# Varying a minibinder against a bacterial DUF4253 protein

The target was a DUF4253 domain-containing protein from Bacteria.

Target sequence: MEALERITERVCRNGHPDDPETPRPLLSIDEFFEGNDVVGSIGCNLIDIPHPNEFFKVLKAIINRPDVKDIRIQVSAFDDPDWPFSDTVYIMTSASESEIGSCFPEHLKPDEIWEGFVNQDYEAYEIPAETRPVAVWWD

Starting binder sequence: NGKKPGPEREILMGQIQELRNIKKEIKAEFKPLLDEAREAGDMKLWEKLKKIKNKMNYELEKMKEAIEAEMEQ

The two are predicted to dock like this:
């Protein structure tokens, strides 16, 4: 199965993400990044957009921290046929926002970091025990 | 090796800089709108504004990629 076909099925299983009534998909790191060669599918608002593999490497390093139990990629749109779009990643962690922010090199630095989900209409997800969602956002 | 001659390459580099400047303008225009929506708790508007901005920037990135491919011919 081609990567685009696989991620399309995953992202659209509860409705199309462009429909505002569709619960926001929350993909694992591997679900979003496997086969993703589309510059701008994440971080498109950065002046110089790193390749998705740069985001993948940093997120894989973060999920390997002992104080991080999961990472979820929010899909915000799928209005371009090349790849689904994300600007927000949730890191399930006991670490502080400052500690999480320090994990990002300057060229991948989020524009904002905060605690909590911003949308009430996400696909079903159980937050791991002893963690809180820390959101990183590339505006 | 497939690169454009110097003067033509300089024109294309200038076009890339124009795209970078447009991205900065979009960010500056949308920032206060996004902040106001979030402070008001209007998260549907906030998401709509993000989606519009993100699509504009994604299209700019596609234009940049086409210009970069032109420079390498």
């Amino acid at each position: 199965m081609e990567a685009l076909e696989r991620i399309t099925e995953r992202v659209c299983r509860n409705g199309h993400p462009d429909d505002p009534e569709t619960p926001r998909p929350l993909l694992s790191i591997d679900e979003f990044f496997e086969g993703n060669d589309v510059v701008g599918s994440i971080g498109c608002n950065l002046i110089d957009i790193p390749h998705p593999n740069e985001f993948f490497k940093v997120l894989k390093a973060i999920i390997n921290r002992p104080d991080v139990k999961d990472i979820r990629i929010q899909v915000s749109a799928f209005d371009d046929p090349d790849w689904p779009f994300s600007d927000t990643v949730y890191i399930m962690t006991s670490a502080s926002e400052s500690e999480i922010g320090s994990c990002f090199p300057e060229h991948l630095k989020p524009d904002e970091i905060w605690e909590g989900f911003v949308n009430q209409d996400y696909e079903a997800y159980e937050i791991p025990a002893e963690t809180r969602p820390v959101a990183v956002w590339w505006d | 090796n497939g690169k454009k001659p110097g003067p033509e390459r300089e024109i294309l580099m200038g076009q890339i800089q124009e795209l970078r400047n447009i991205k900065k303008e979009i960010k500056a225009e949308f920032k206060p709108l996004l902040d106001e929506a979030r402070e008001a708790g209007d998260m549907k508007l906030w998401e709509k504004l993000k989606k519009i901005k993100n699509k504009m920037n994604y299209e700019l990135e596609k234009m940049k990629e086409a210009i970069e491919a032109e420079m390498e011919q």

All structures and binding outcomes here were computed rather than measured.

## Round 1: E47D

Upon E47D, the complex with the target was predicted to form more readily. Glu47, on the binder's second helix, had only grazed target Arg24, whereas Asp47 hydrogen-bonded to target Gln120. Binder Lys55 also gained a hydrogen bond to the backbone of target Asp79. Aspartate keeps the negative charge on a shorter side chain, so placement probably made the difference. This variant became the incumbent, the design on which further changes were made.

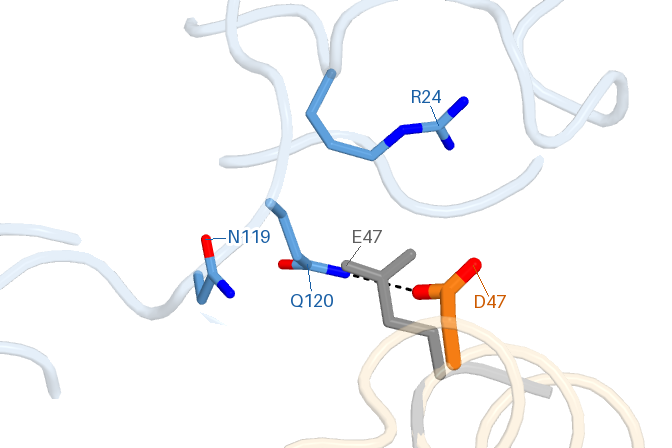
E47D, with the old side chain in gray, the new one in orange, and target Arg24, Asn119 and Gln120 in blue. These views use one predicted model apiece and draw its polar contacts as dashes; the text goes by what most predictions agree on, which may be fewer bonds.

## Round 2: N54V and Y58D

Here N54V and Y58D were examined. Predicted binding was greatly diminished, and no reliable complex emerged. On the binder's second helix, Asn54 had hydrogen-bonded to target Asn45 and Asp87, while Tyr58 had rested against target Val38, Gly40 and Asp80. Valine's side chain cannot hydrogen-bond, and an aspartate might repel Asp80, so either change could have been responsible. The incumbent stayed.

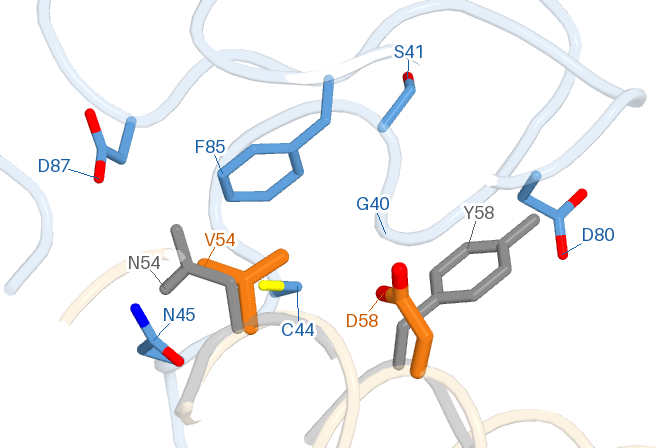
N54V and Y58D laid onto the earlier design's pose, near target Gly40, Asn45, Asp80 and Asp87.

## Round 3: Y58R

The computed binding call for Y58R was a gain. Binder Arg58 kept the tyrosine's contact with target Gly40, lay against target Cys44 and Phe85, and formed salt bridges with target Asp79 and Asp80. Arginine's long stem and positive tip seemed to suit this mix of nonpolar and acidic groups. Binder Lys62 also reached Asp80, although binder Met43 and Lys55 lost contacts. Y58R was carried forward.

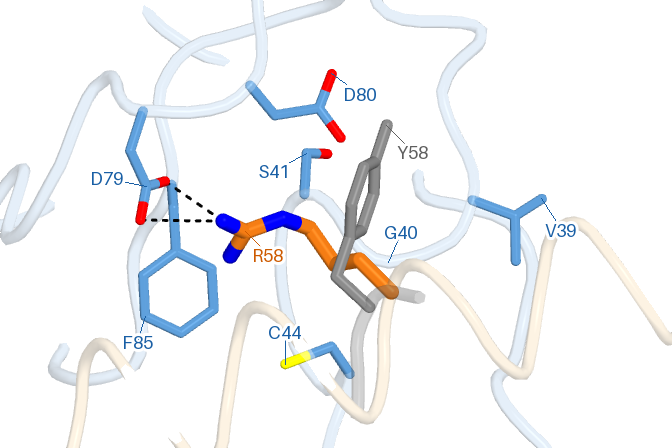
Y58R among target Gly40, Cys44, Asp79, Asp80 and Phe85.

## Round 4: P7R

Upon P7R, the complex was predicted to form about as readily as before. Neither proline nor arginine at this position on the binder's first helix made lasting contact with the target. Binder Lys62 lost its salt bridge to target Asp82 at no apparent cost. The change was not kept.

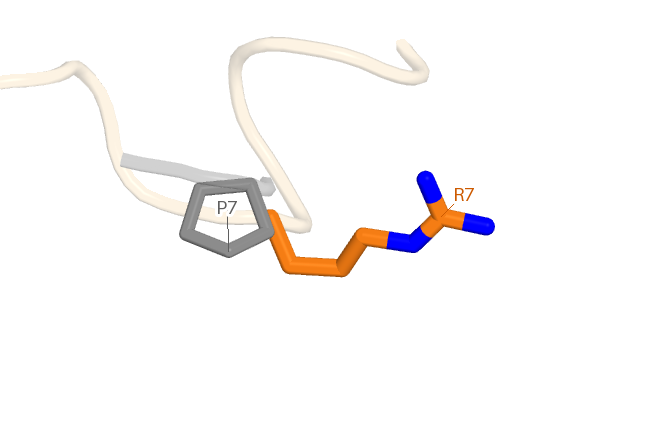
P7R, with no target residue near enough to be drawn.

## Round 5: K23E, K53R, N57H and K62R

Here K23E, K53R, N57H and K62R were examined together. Modelled binding fell sharply, and the binder could not be placed with confidence. Binder Lys23 had hydrogen-bonded to the backbone of target Cys44 and Leu46, a donor role that glutamate cannot fill. However, binder Lys53, Asn57 and Lys62 had also been engaged, with partners including target Asp139, Asn45 and Asp82 respectively, so no single change could be blamed. All were dropped.

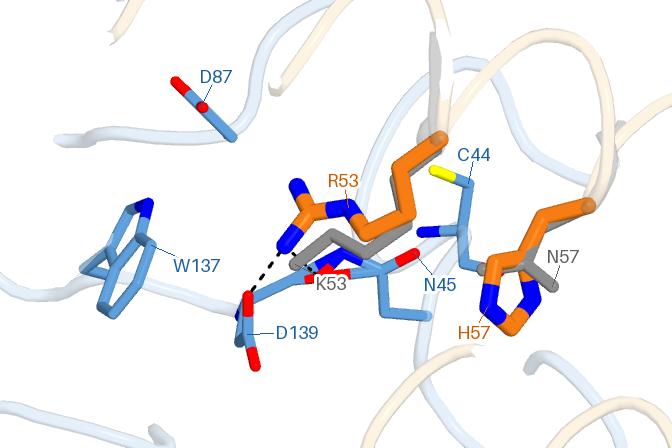
K53R and N57H near target Cys44, Asn45 and Asp139.

## Round 6: K23A and K62R

The computed call for K23A with K62R was a large loss. On the binder's first helix, Ala23 gave up the hydrogen bonds to the target backbone and scarcely reached target Ile47. Binder Arg62 paired with target Asp80 but no longer Asp82. The missing backbone bonds seemed the likelier cause, though neither change was isolated. The incumbent stood.

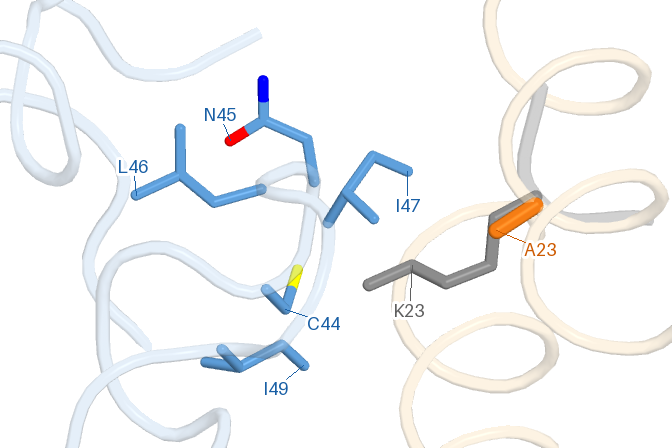
K23A beside target Cys44, Leu46 and Ile47.

## Round 7: K23F

Upon K23F, the complex was predicted to form far less readily, with no dependable bound arrangement. This round isolated binder Lys23. Phenylalanine offers bulk but cannot donate hydrogen bonds to the backbone of target Cys44 and Leu46. Glutamate and alanine share that inability, which suggested that this target loop needed lysine's amino group. Lys23 was retained.

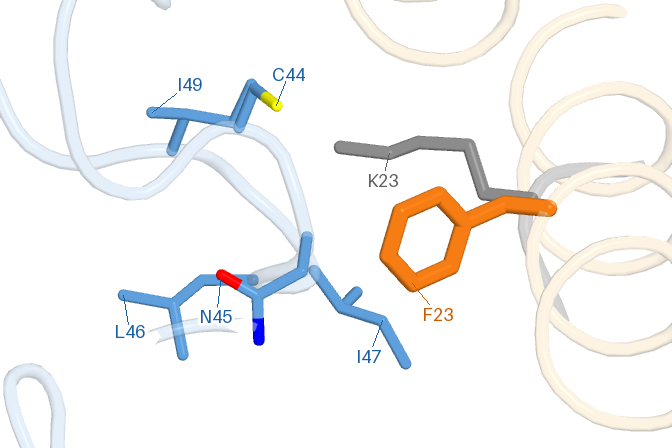
K23F beside target Cys44, Asn45, Leu46 and Ile47.

## Round 8: R38K

Here R38K, on the binder's first helix, was examined. Predicted binding was diminished by it. Lysine preserved the salt bridge to target Glu112, but binder Lys50 lost its contact with target Trp137. Charge alone was apparently insufficient, and arginine's longer reach and broader tip may have supported a better local fit. Arg38 stayed.

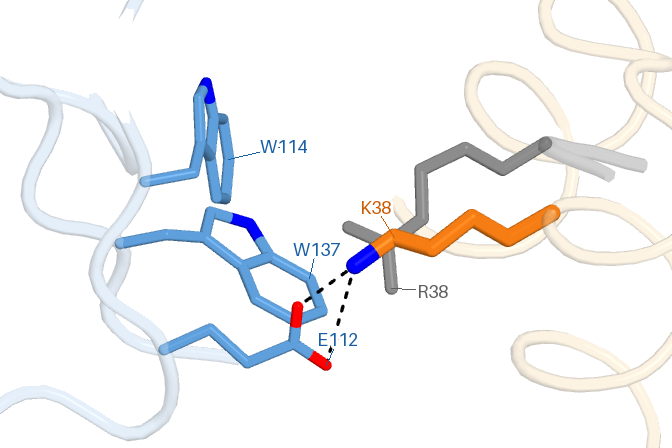
R38K with target Glu112, Trp114 and Trp137.

## Round 9: K55I

The predicted binding call for K55I was a loss. On the binder's second helix, lysine and isoleucine alike only brushed target Asp79. Binder Lys62 lost its salt bridge to target Asp82, but that had happened harmlessly in round 4, so the contacts did not explain the result. The change was discarded.

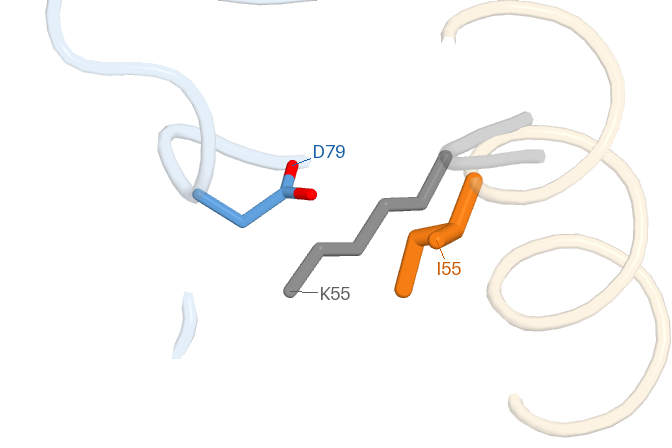
K55I next to target Asp79.

## Round 10: K31R and M43I

Upon K31R and M43I, the complex was expected to form more readily. On the binder's first helix, Lys31 had hardly reached target Glu112, whereas Arg31 formed salt bridges with it and with target Asp139. On the second, Ile43 settled against target Val118, Asn119 and Gln120, a loop that methionine had only skimmed. Binder Trp46 also gained contact with target Trp114. Better charge pairing, a snugger branched side chain, or both could have helped. Both changes entered the incumbent.

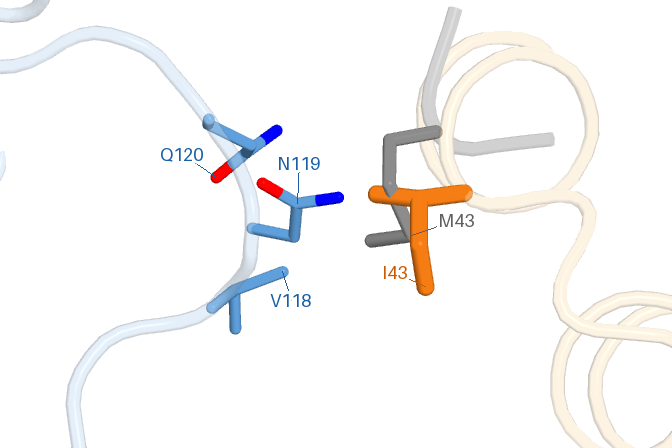
M43I with target Val118, Asn119 and Gln120.

## Round 11: G2K, K27L, F30Y and E65Q

Here G2K, K27L, F30Y and E65Q were examined. Predicted binding was enhanced by them. The clearest difference lay on the binder's first helix, where Leu27 traded lysine's salt bridge to target Asp111 for packing against target Asn45. Binder positions 2 and 30 made no persistent target contact before or after, and position 65 stayed at the fringe of target Val39. Leu27 was thus a plausible but unproven contributor, and the whole set was carried forward.

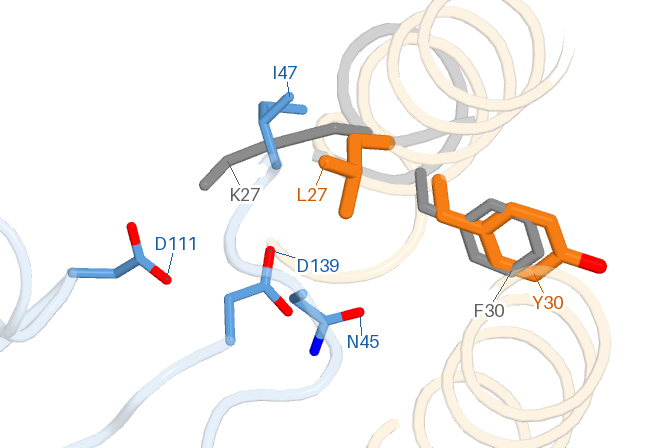
K27L and F30Y with target Asn45, Ile47, Asp111 and Asp139.

## Round 12: L27S, L34Y, R38K and K53T

The computed call for L27S, L34Y, R38K and K53T was a loss. Binder Thr53 lacked lysine's bonds to target Asn45 and Asp139, and binder Ser27 no longer leaned on Asn45. Binder Asn54 and Asn57 lost their hydrogen bonds to that same residue. Binder Tyr34 gained contacts with target Trp137 and Asp139, apparently too little to compensate. A looser hold on Asn45 may have mattered, though R38K had already been unfavorable alone. None was kept.

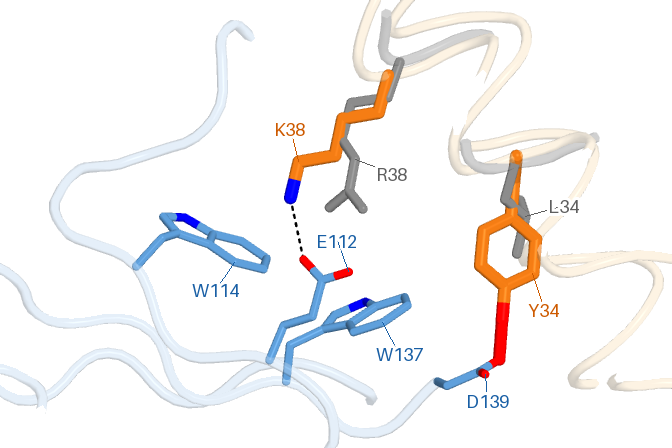
R38K and L34Y with target Glu112, Trp114, Trp137 and Asp139.

## Round 13: K24R, R38K, D47E and E61Q

Upon K24R, R38K, D47E and E61Q, the complex was predicted to form far less readily. Yet every changed residue kept its target partners: Ile47 for binder position 24, Glu112 for 38, Arg24 and Gln120 for 47, and Val39 and Ile49 for 61. These contacts did not explain so large a drop, although the set repeated R38K and undid the favorable change of round 1. The incumbent remained.

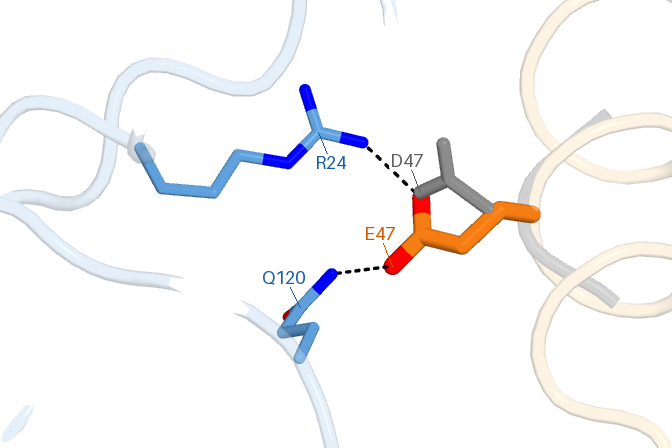
D47E with target Arg24 and Gln120.

## Round 14: L27T, R38D, K51E and R58Y

Here L27T, R38D, K51E and R58Y were examined. Modelled binding was severely diminished, leaving the binder's position uncertain. R38D put a negative charge where arginine had paired with target Glu112, and R58Y removed the positive partner of target Asp79. Poorer charge matching was a reasonable inference, but the effects could not be separated. The set was dropped.

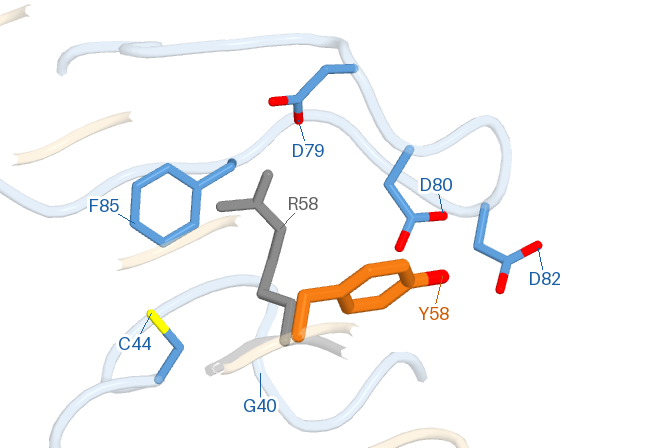
R58Y laid onto the earlier design's pose, near target Cys44, Asp79, Asp80 and Phe85.

## Round 15: R38K

The predicted call for R38K, now alone on the newer incumbent, was a loss. Binder Lys38 kept the salt bridge to target Glu112 and even added contact with target Trp114. However, binder Ile43 parted from target Val118, and binder Lys50 again parted from target Trp137. As in round 8, arginine appeared to support packing beyond its own site, and it was retained.

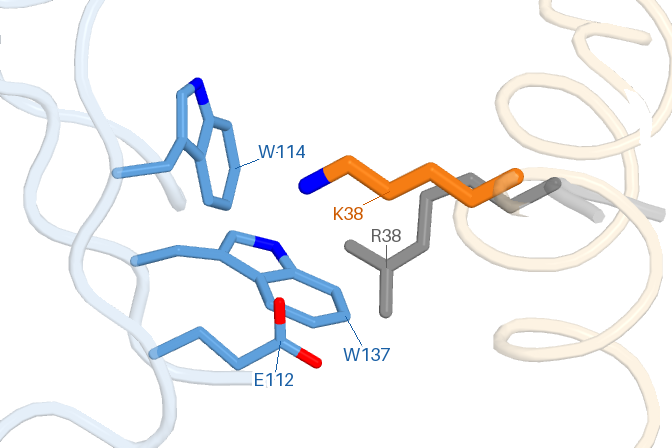
R38K beside target Glu112, Trp114 and Trp137.

## Round 16: L34F

Upon L34F, the complex was expected to form less readily. Leu34, on the binder's first helix, had only grazed target Asp139, while Phe34 pressed against it and target Trp137. The added contact did not account for the decline. An aromatic ring may have crowded the site or shielded the aspartate from water, which would also fit the tyrosine in round 12. Leu34 stayed.

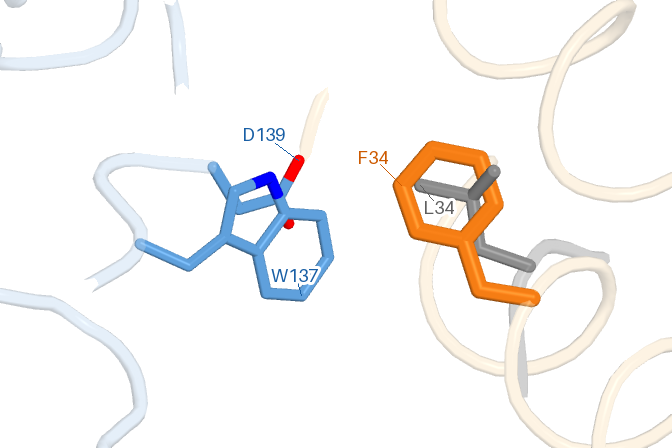
L34F with target Trp137 and Asp139.

## Round 17: K50R

Here K50R, on the binder's second helix, was examined. Predicted binding was essentially unaffected by it. Arginine preserved the salt bridge to target Asp87 and the contact with target Trp137, adding a hydrogen bond to target Ser76. Meanwhile, binder Ile43 lost touch with target Gln120, and binder Asp47 lost its salt bridge to target Arg24, perhaps cancelling any benefit. The incumbent kept Lys50.

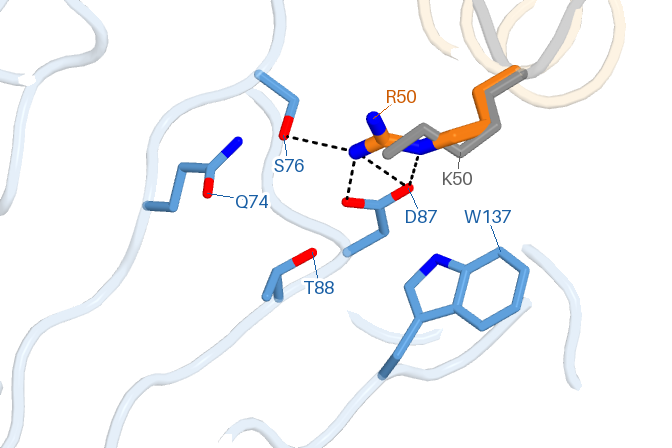
K50R near target Ser76, Asp87 and Trp137.

## Round 18: K51F, K53Y, N54D and K55V

The computed call for K51F, K53Y, N54D and K55V was a large loss, with no trustworthy model of the complex. Binder Lys53 had paired with target Asp139, binder Asn54 had bonded to target Asn45, and binder Lys55 to the backbone of target Asp79. Removing lysines and adding an aspartate probably made this stretch of the second helix a poor match for an acidic surface. The incumbent held.

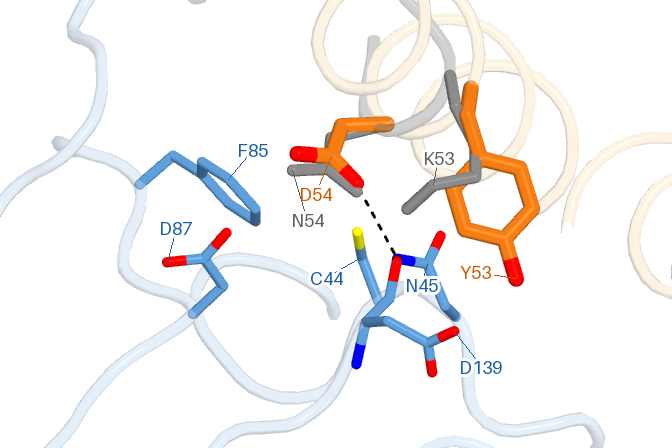
N54D and K53Y near target Asn45, Phe85, Asp87 and Asp139.

## Round 19: R20I, W46E, K51W and K55H

Upon R20I, W46E, K51W and K55H, the complex was predicted to form less readily. Binder Ile20 lacked arginine's salt bridge to target Asp48, and binder Glu46 lost tryptophan's packing against target Val118 and Trp137. Binder Trp51 and His55 hydrogen-bonded to target Asp18 and Asp79 respectively, but seemingly could not offset those losses. These changes were not kept.

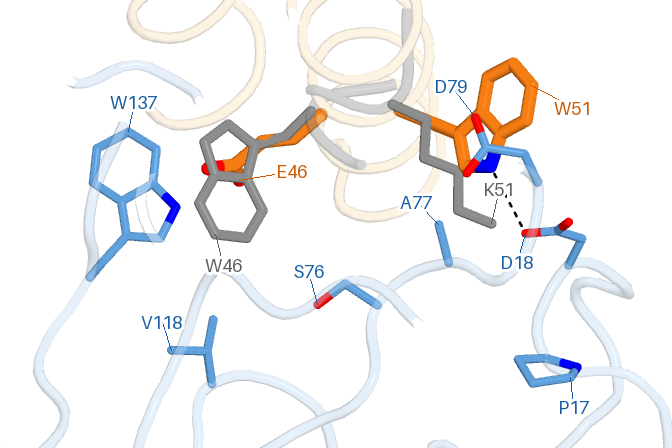
K51W and W46E with target Asp18, Asp79, Val118 and Trp137.

## The resulting design

The best design was the incumbent from round 11, carrying G2K, K27L, F30Y, K31R, M43I, E47D, Y58R and E65Q. It was predicted to bind far better than the start, with a confidently modelled interface.

Final binder sequence: NKKKPGPEREILMGQIQELRNIKKEILAEYRPLLDEAREAGDIKLWDKLKKIKNKMNRELEKMKQAIEAEMEQ

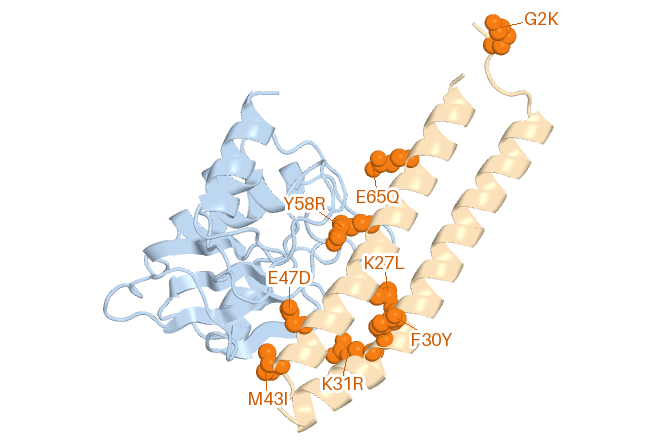
The final complex, with the target in pale blue, the binder in pale orange, and side chains that differ from the start as orange spheres.

## What this target wanted from a binder

The predictions favored positive side chains placed precisely against a largely acidic surface. The clearest cases were binder Lys23 at the backbone of target Cys44 and Leu46, binder Arg38 at target Glu112, and binder Arg58 at target Asp79 and Phe85. Opposite target Arg24 and Gln120, they preferred a short acid, binder Asp47. Binder position 50 accepted lysine or arginine beside target Asp87.

Support for other positions came only from grouped changes. The favored binder had Arg20 at target Asp48, Arg31 and Lys53 at target Asp139, and Leu27, Asn54 and Asn57 around target Asn45. Its hydrophobic Ile43 and Trp46 covered the patch around target Val118.

The predictions disfavored replacing binder Lys23, shortening Arg38 to lysine, and placing an aromatic ring at position 34 or isoleucine at 55. Sets that put acids at binder positions 23, 38, 46, 54 or 58 also fared poorly. Neither conserving a charge nor adding a contact guaranteed that predicted binding would hold up.